# Editing a minibinder against a bacterial NifU-like protein

The target is a bacterial NifU-like protein.

Target sequence: MYDEVYNDTVFDHFMNPRNAGVINDADGFGVCGDPGCGDFLTIYIKVANDTIADISFLVFGCAAAIATSSMTTELAKGKTLEEAIKITEDDIIEALGGLPEHKQHCSNLGVKALRSAIENYYNKTIEKYQ

Starting binder sequence: QYDFNVNLSPRKLFFLWDKAHARLKKELKKDGTKDKKKMLEIMRKVKRNVIKEFRDAGDPEIENVIKALDEYEKQFIIYLNQ

The predicted pose of the binder on its target:
């Protein structure tokens, strides 16, 4: 009874995560989770002309969290910061073609880490001109 | 980077990863430690216990199960070193 049904898009993003890695000279980075929770996501961004020109992630989490992190970075790549900050959990789940109800919360890591990265970028930009 | 060069079906690998991860989260929460060395010991115990369950069940792919859990351990170590 307890074989969860996942579609091929979810398996693809788990097996072949897009944008996995570190951007050493990132313009911003954001974190969701902590070591004691067992889930941890960092998102790195490069910004050009108010647009996410490059994005990457490192995640430790369940298999669905790997897939949602991968899709989060795919949705955000090439977006303006204003567009990217509006990406929701439902957007990520829809792009994956759905997730079982009990796994839908895994997309929260992506949303929070992405928004944190964008906020980090804005805070650095403000400090630079102070 | 993930390297799933493991001869398991995507479905089996996905559920194996989820099984290991759910247990790790439970054990980390129960222990409550902030010590990275202790966290790694907890993860390795989880790994051994999951391997034992598959071995005791007579799983014909046990060597590939072990390889997948070795990759899980590798990812945890990367995470701890961040």
């Amino acid at each position: 009874m307890y074989d969860e049904v996942y579609n091929d898009t979810v398996f693809d993003h788990f097996m072949n995560p897009r944008n996995a890695g570190v951007i050493n000279d990132a313009d911003g980075f954001g974190v969701c989770g902590d070591p004691g929770c067992g889930d941890f996501l960092t998102i790195y961004i490069k910004v050009a002309n108010d647009t996410i020109a490059d994005i990457s992630f490192l995640v430790f989490g369940c298999a669905a969290a790997i897939a949602t992190s991968s899709m989060t970075t795919e949705l955000a790549k090439g977006k303006t910061l204003e567009e990217a900050i509006k990406i929701t959990e439902d957007d990520i789940i829809e792009a994956l073609g759905g997730l079982p109800e009990h796994k839908q919360h895994c997309s929260n890591l992506g949303v929070k880490a992405l928004r944190s990265a964008i906020e980090n970028y804005y805070n650095k930009t403000i400090e630079k001109y102070q | 980077q993930y390297d799933f060069n493991v001869n398991l079906s995507p479905r089996k690998l996905f559920f194996l990863w989820d099984k290991a991860h759910a247990r790790l989260k439970k054990e980390l929460k129960k222990d409550g430690t902030k010590d990275k060395k202790k966290m790694l010991e907890i993860m390795r115990k989880v790994k051994r216990n999951v391997i034992k369950e598959f071995r005791d069940a007579g799983d014909p792919e046990i060597e590939n199960v072990i390889k997948a859990l070795d990759e899980y351990e590798k990812q945890f170590i990367i995470y701890l070193n961040q």

All structures and binding effects described here are computed, not measured.

## 1. Glutamine 75 to glutamate

The first design changes glutamine 75 to glutamate in helix 3 of the binder, where Gln75 rests against the target's Phe60. For this variant, the interface is predicted to bind no differently.

Glu75 keeps the same contact. The two side chains are nearly identical in shape, and the site appears to tolerate the added charge. The starting design remains the running best.

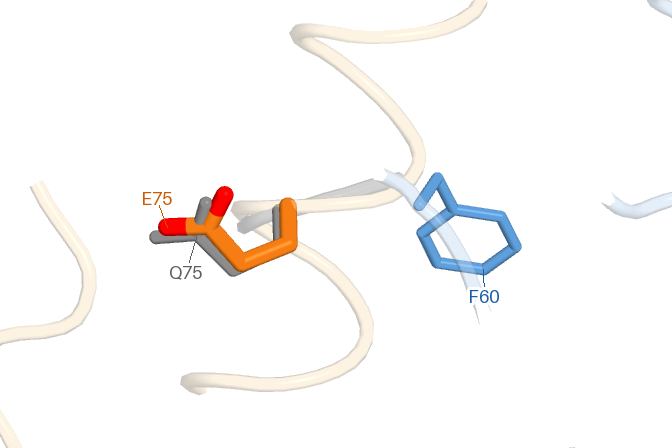
Glutamine 75 to glutamate beside target Phe60, with the old side chain in gray, the new one in orange and the target in blue. The close-ups each come from a single predicted structure, whose polar contacts are dashed; the text follows the consensus of the predictions, so the two can differ.

## 2. Histidine 21 to threonine

His21, in helix 1, hydrogen-bonds to the target's Asp39 and Gly38 backbone and lies against its Phe60, Gly61 and Cys62. With threonine here, the modelled interface is likely equal to that of the running best.

Thr21 hydrogen-bonds to the backbone of target Gly61 and Cys62, while the binder's Trp17 loses several contacts. The new bonds may offset the losses. The edit is not kept.

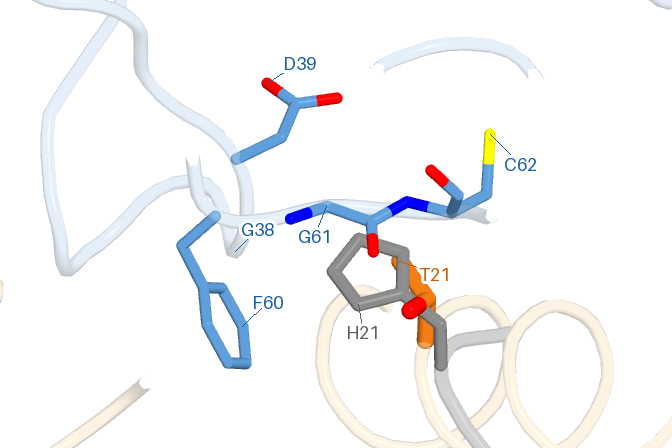
Histidine 21 to threonine, with target Gly38, Asp39, Phe60, Gly61 and Cys62.

## 3. Arginine 11 to tryptophan

Arg11, early in helix 1, leans on target Phe11 and hydrogen-bonds to the backbone of target Glu4. The predicted effect of changing it to tryptophan is neutral for binding.

Trp11 gives up the hydrogen bond but touches both Phe11 and Tyr2 of the target, so its broad ring plausibly compensates through packing. Arg11 stays.

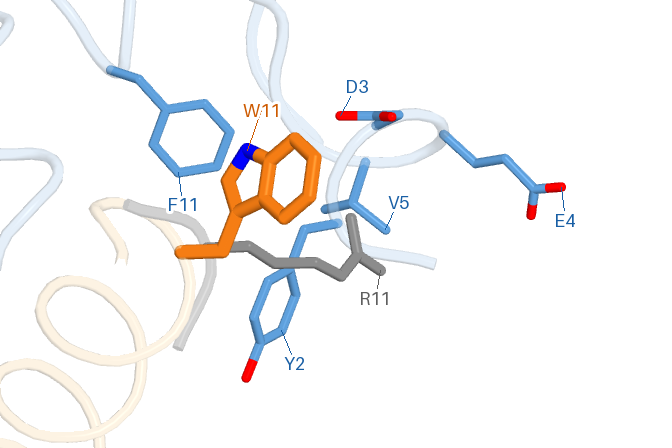
Arginine 11 to tryptophan, with target Tyr2, Glu4 and Phe11.

## 4. Arginine 11 to isoleucine

This design puts a short, branched side chain where Arg11 reaches target Glu4 and Phe11. The variant shows greatly reduced predicted binding.

Ile11 touches only target Met15, and the binder sits differently on the target. Since tryptophan manages without the hydrogen bond, the likelier problem is losing the reach to target Phe11. Arg11 again stays.

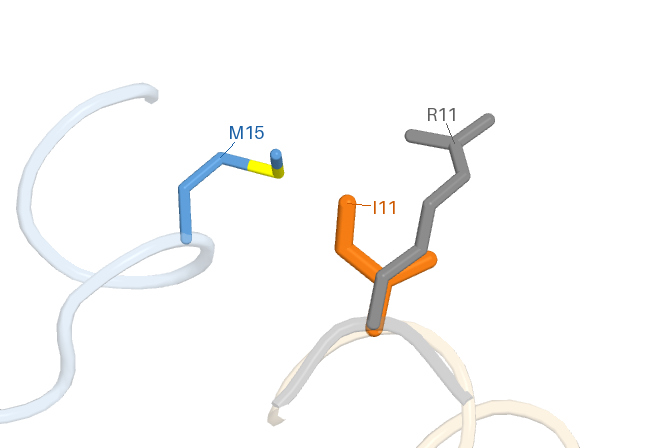
Arginine 11 to isoleucine near target Met15, with the old binder laid onto the new pose.

## 5. Methionine 39 to phenylalanine

Met39, in helix 2, only grazes target Gly36. According to the structural model, changing it to phenylalanine leaves binding essentially unaffected.

Phe39 meets target Pro35 and Gly36, but the binder's Tyr79 loses its hydrogen bond to the backbone of that proline. Gain and loss may cancel, and the edit is set aside.

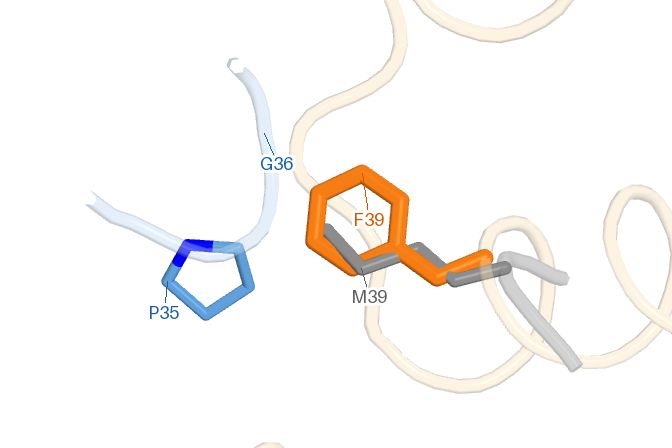
Methionine 39 to phenylalanine, with target Pro35 and Gly36.

## 6. Leucine 28 to phenylalanine

Leu28, in helix 1, also just brushes target Gly36. For the phenylalanine variant, the interface is predicted to bind better.

Phe28 lies against target Gly36 and Gly38. Glycines leave the backbone exposed, and a flat ring probably covers that surface better than leucine can. The binder's Tyr79 also trades contacts with target Pro35 for ones with target Leu58 and Val59. This design becomes the running best.

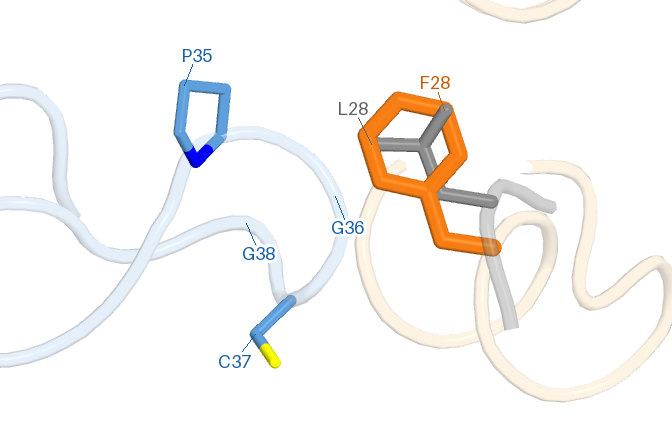
Leucine 28 to phenylalanine, with target Pro35, Gly36, Cys37 and Gly38.

## 7. Histidine 21 to leucine

With Phe28 in place, the binder's His21 still hydrogen-bonds to target Gly38 and Asp39 and touches target Phe60 through Cys62. With leucine instead, the modelled interface is likely far worse than that of the running best.

Leu21 touches target Gly38, Gly61 and Cys62, but unlike histidine or threonine, its side chain cannot hydrogen-bond. It probably covers polar groups without giving them a partner. His21 stays.

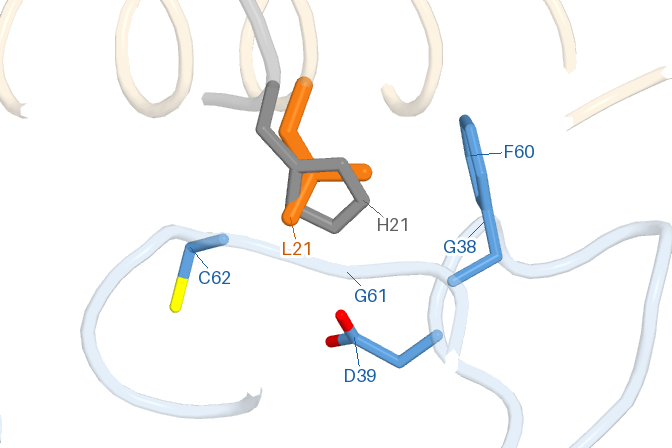
Histidine 21 to leucine, with target Gly38, Asp39, Phe60, Gly61 and Cys62.

## 8. Phenylalanine 28 to tryptophan

This edit enlarges the helix 1 ring that covers target Gly36 and Gly38. Its predicted effect on binding is neutral.

Trp28 keeps target Gly38 and exchanges Gly36 for Phe60, while the binder's Gln75 loses touch with that phenylalanine. Either ring seems to serve, with the extra bulk mostly rearranging contacts. Phe28 is retained.

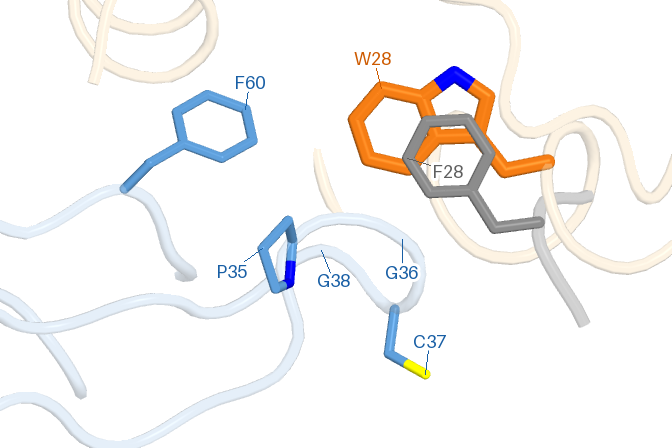
Phenylalanine 28 to tryptophan, with target Gly36, Gly38 and Phe60.

## 9. Phenylalanine 4 to methionine

Phe4, in the binder's opening loop, sits against Phe14 and Met15 on a target helix. The methionine variant shows improved predicted binding.

Met4 has the same partners. Elsewhere, binder Tyr2 gains target Phe57 and binder Gln75 loses target Phe60. A flexible side chain may let the loop settle more comfortably, though the contacts do not establish this. Met4 joins Phe28 in the running best.

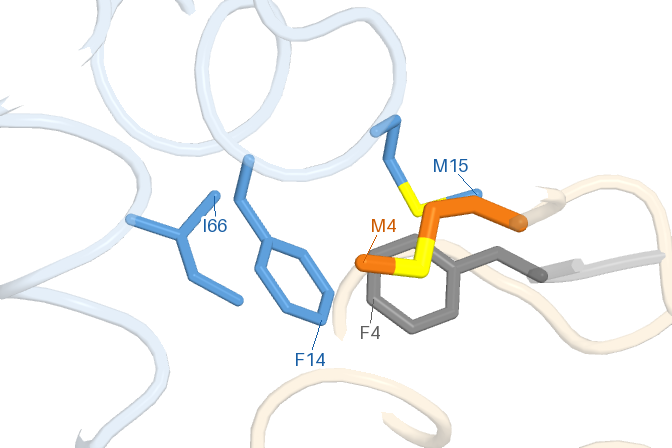
Phenylalanine 4 to methionine, with target Phe14, Met15 and Ile66.

## 10. Histidine 21 to isoleucine

In the running best, His21 hydrogen-bonds to target Asp39 and to the backbone of target Gly38 and Cys62. According to the structural model, changing it to isoleucine sharply decreases binding.

Ile21 still touches target Phe60, Gly61 and Cys62, but the hydrogen bonds vanish, the binder shifts, and its Tyr2 loses several contacts. Together with leucine and threonine, this suggests that hydrogen bonding matters more here than size. The edit is dropped.

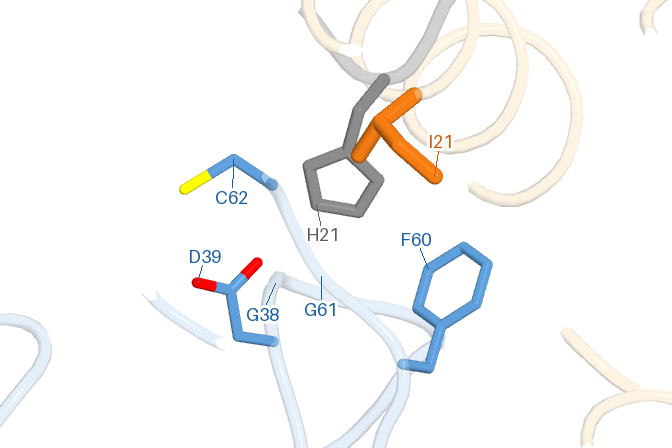
Histidine 21 to isoleucine, with target Gly38, Asp39, Phe60, Gly61 and Cys62.

## 11. Tyrosine 79 to glutamine

Tyr79, in helix 3, hydrogen-bonds to the backbone of target Asp34 and Pro35 and contacts target Pro35, Gly38, Phe40 and Phe60. For the glutamine variant, the interface is predicted to bind better.

Gln79 stays against target Phe40 and Phe60 and now bonds to the backbone of Phe40 and Leu58 in the target's strands. An amide can both donate and accept hydrogen bonds, which may suit it to bridging them. Binder Met43 and Leu80 also reach target Phe60 and Pro35, respectively. Gln79 is carried forward.

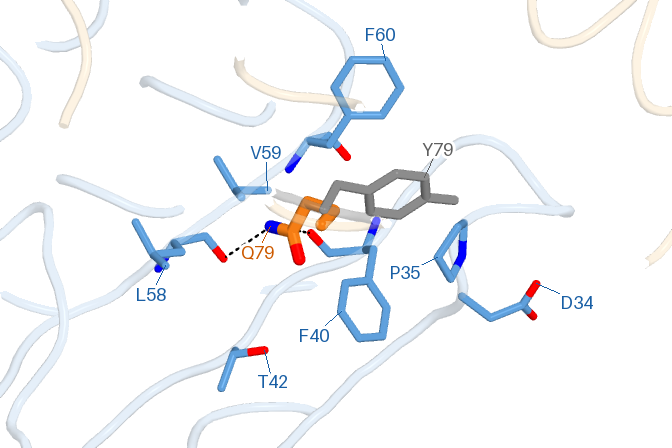
Tyrosine 79 to glutamine, with target Asp34, Pro35, Phe40, Leu58 and Phe60.

## 12. Aspartate 18 to glutamate

Asp18, in helix 1, forms a salt bridge with target Lys103 and a hydrogen bond to the backbone of target Ala63. With glutamate, the modelled interface is likely on a par with that of the running best.

Glu18 preserves both interactions and adds a bond to the backbone of target Ala64. The cost of ordering a longer side chain may absorb that gain. Asp18 stays.

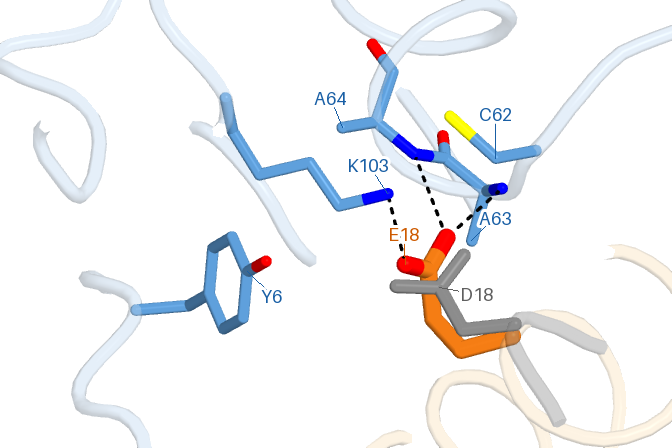
Aspartate 18 to glutamate, with target Ala63, Ala64 and Lys103.

## 13. Methionine 4 to tryptophan

This design places a large ring in the opening loop, where Met4 contacts target Phe14 and Met15. The predicted effect is unfavorable for binding.

Trp4 touches both residues and even hydrogen-bonds to their backbone, but binder Tyr2 loses target Ala20 and Phe57. With phenylalanine also trailing methionine, a rigid ring here may compromise the fit of the surrounding loop. Met4 is retained.

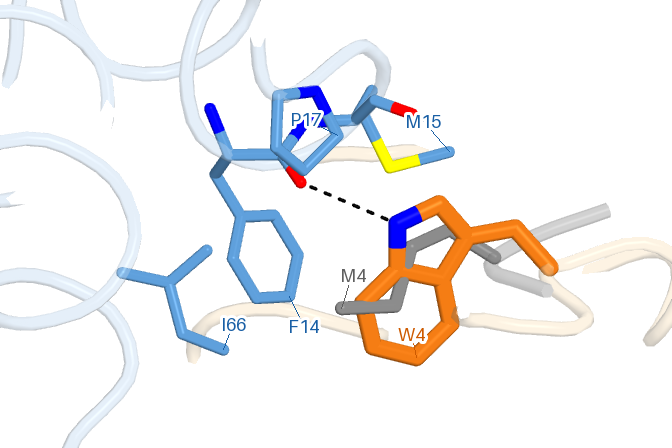
Methionine 4 to tryptophan, with target Phe14, Met15, Pro17 and Ile66.

## 14. Phenylalanine 15 to leucine

In the running best, Phe15 of helix 1 touches target Tyr2. The leucine variant shows essentially unchanged predicted binding.

Leu15 makes no consistent contact with the target, which suggests that the ring contributes little at this position. The running best keeps Phe15.

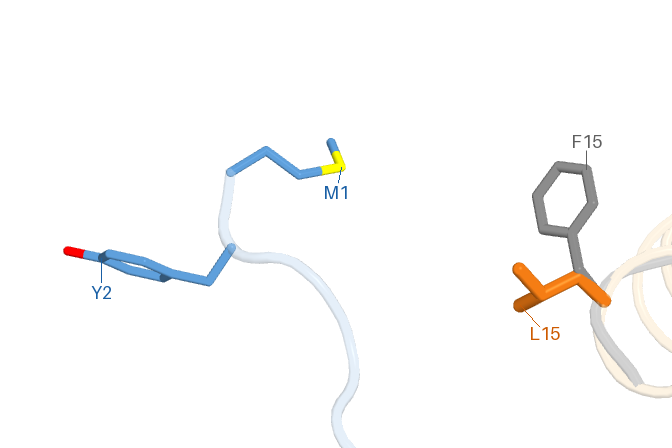
Phenylalanine 15 to leucine, with target Met1 and Tyr2.

## 15. Leucine 13 to isoleucine

Leu13, in helix 1, nestles against target Phe14 and Met15. According to the structural model, changing it to isoleucine greatly decreases binding.

Ile13 has the same partners, so local contacts do not explain the drop. Farther away, binder Gln79 loses its hydrogen bonds to the target's strands, and binder Lys25 no longer rests against target Asp39. Branching closer to the backbone may subtly alter how the binder seats. Leu13 stays.

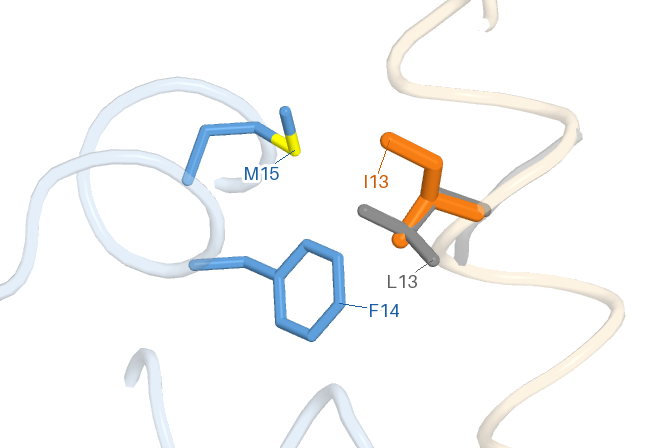
Leucine 13 to isoleucine, with target Phe14 and Met15.

## 16. Phenylalanine 54 to tyrosine

Phe54, in helix 2, has no lasting contact with the target. For the tyrosine variant, the interface is predicted to bind no differently.

Tyr54 finds no stable partner on the target either, which probably explains the result, although binder Leu80 loses touch with target Pro35. The edit is not kept.

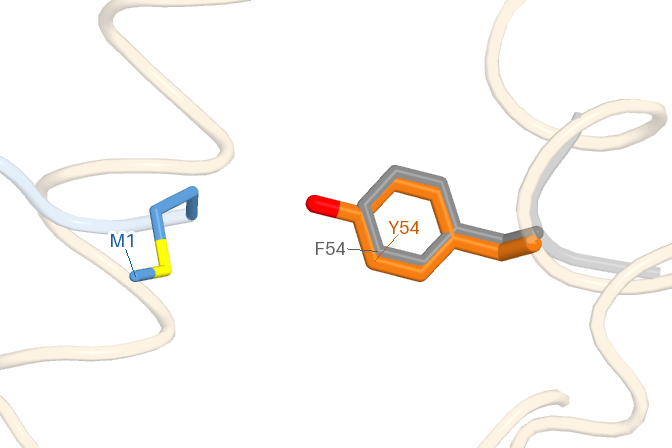
Phenylalanine 54 to tyrosine, with target Met1.

## 17. Tryptophan 17 to isoleucine

Trp17, in helix 1, spans target Phe14, Cys62, Ala63 and Ile66 and hydrogen-bonds to the backbone of target Gly61. With isoleucine, the modelled interface is likely worse than that of the running best.

Ile17 reaches only target Ala63, and binder Tyr2 loses several contacts too. The smaller side chain presumably leaves the site underfilled, and it lacks the ring NH needed for the hydrogen bond. Trp17 stays.

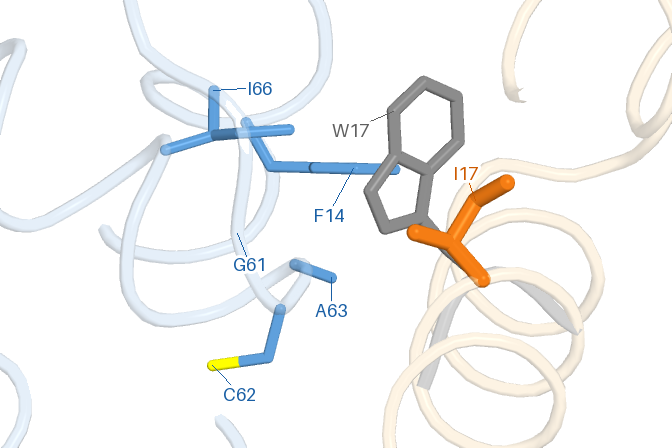
Tryptophan 17 to isoleucine, with target Phe14, Gly61, Cys62, Ala63 and Ile66.

## What this target wants from a binder

The best design overall is design 11, which combines leucine 28 to phenylalanine, phenylalanine 4 to methionine and tyrosine 79 to glutamine. It is predicted to bind far better than the start, and its interface is modelled with confidence.

Final binder sequence: QYDMNVNLSPRKLFFLWDKAHARLKKEFKKDGTKDKKKMLEIMRKVKRNVIKEFRDAGDPEIENVIKALDEYEKQFIIQLNQ

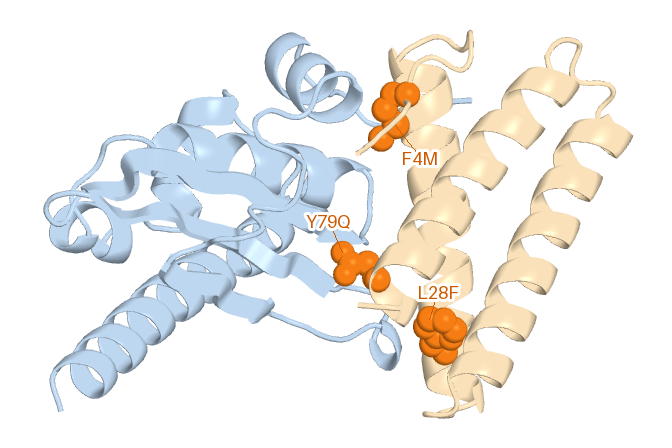
The whole final complex, with the target in pale blue, the binder in pale orange and the side chains that differ from the start as orange spheres.

The predictions favor an interface built around the binder's helix 1. Position 11 calls for a side chain long enough to reach target Phe11, position 13 for leucine against target Phe14 and Met15, and position 17 for tryptophan's broad ring. Position 21 suits a hydrogen-bonding residue such as histidine or threonine, and position 28 an aromatic ring over target Gly38. Either acidic residue at 18 can pair with target Lys103.

On either side of that helix, the models prefer flexible methionine at binder position 4 and glutamine at 79, bonded to the backbone of the target's strands. The edits tried at binder positions 15, 39, 54 and 75 make little predicted difference.

The predictions argue against leucine or isoleucine at binder position 21, isoleucine at 11, 13 or 17, and bulky rings at 4. They also caution against choosing a side chain just for its added contacts, since a local gain can come with losses elsewhere in the interface.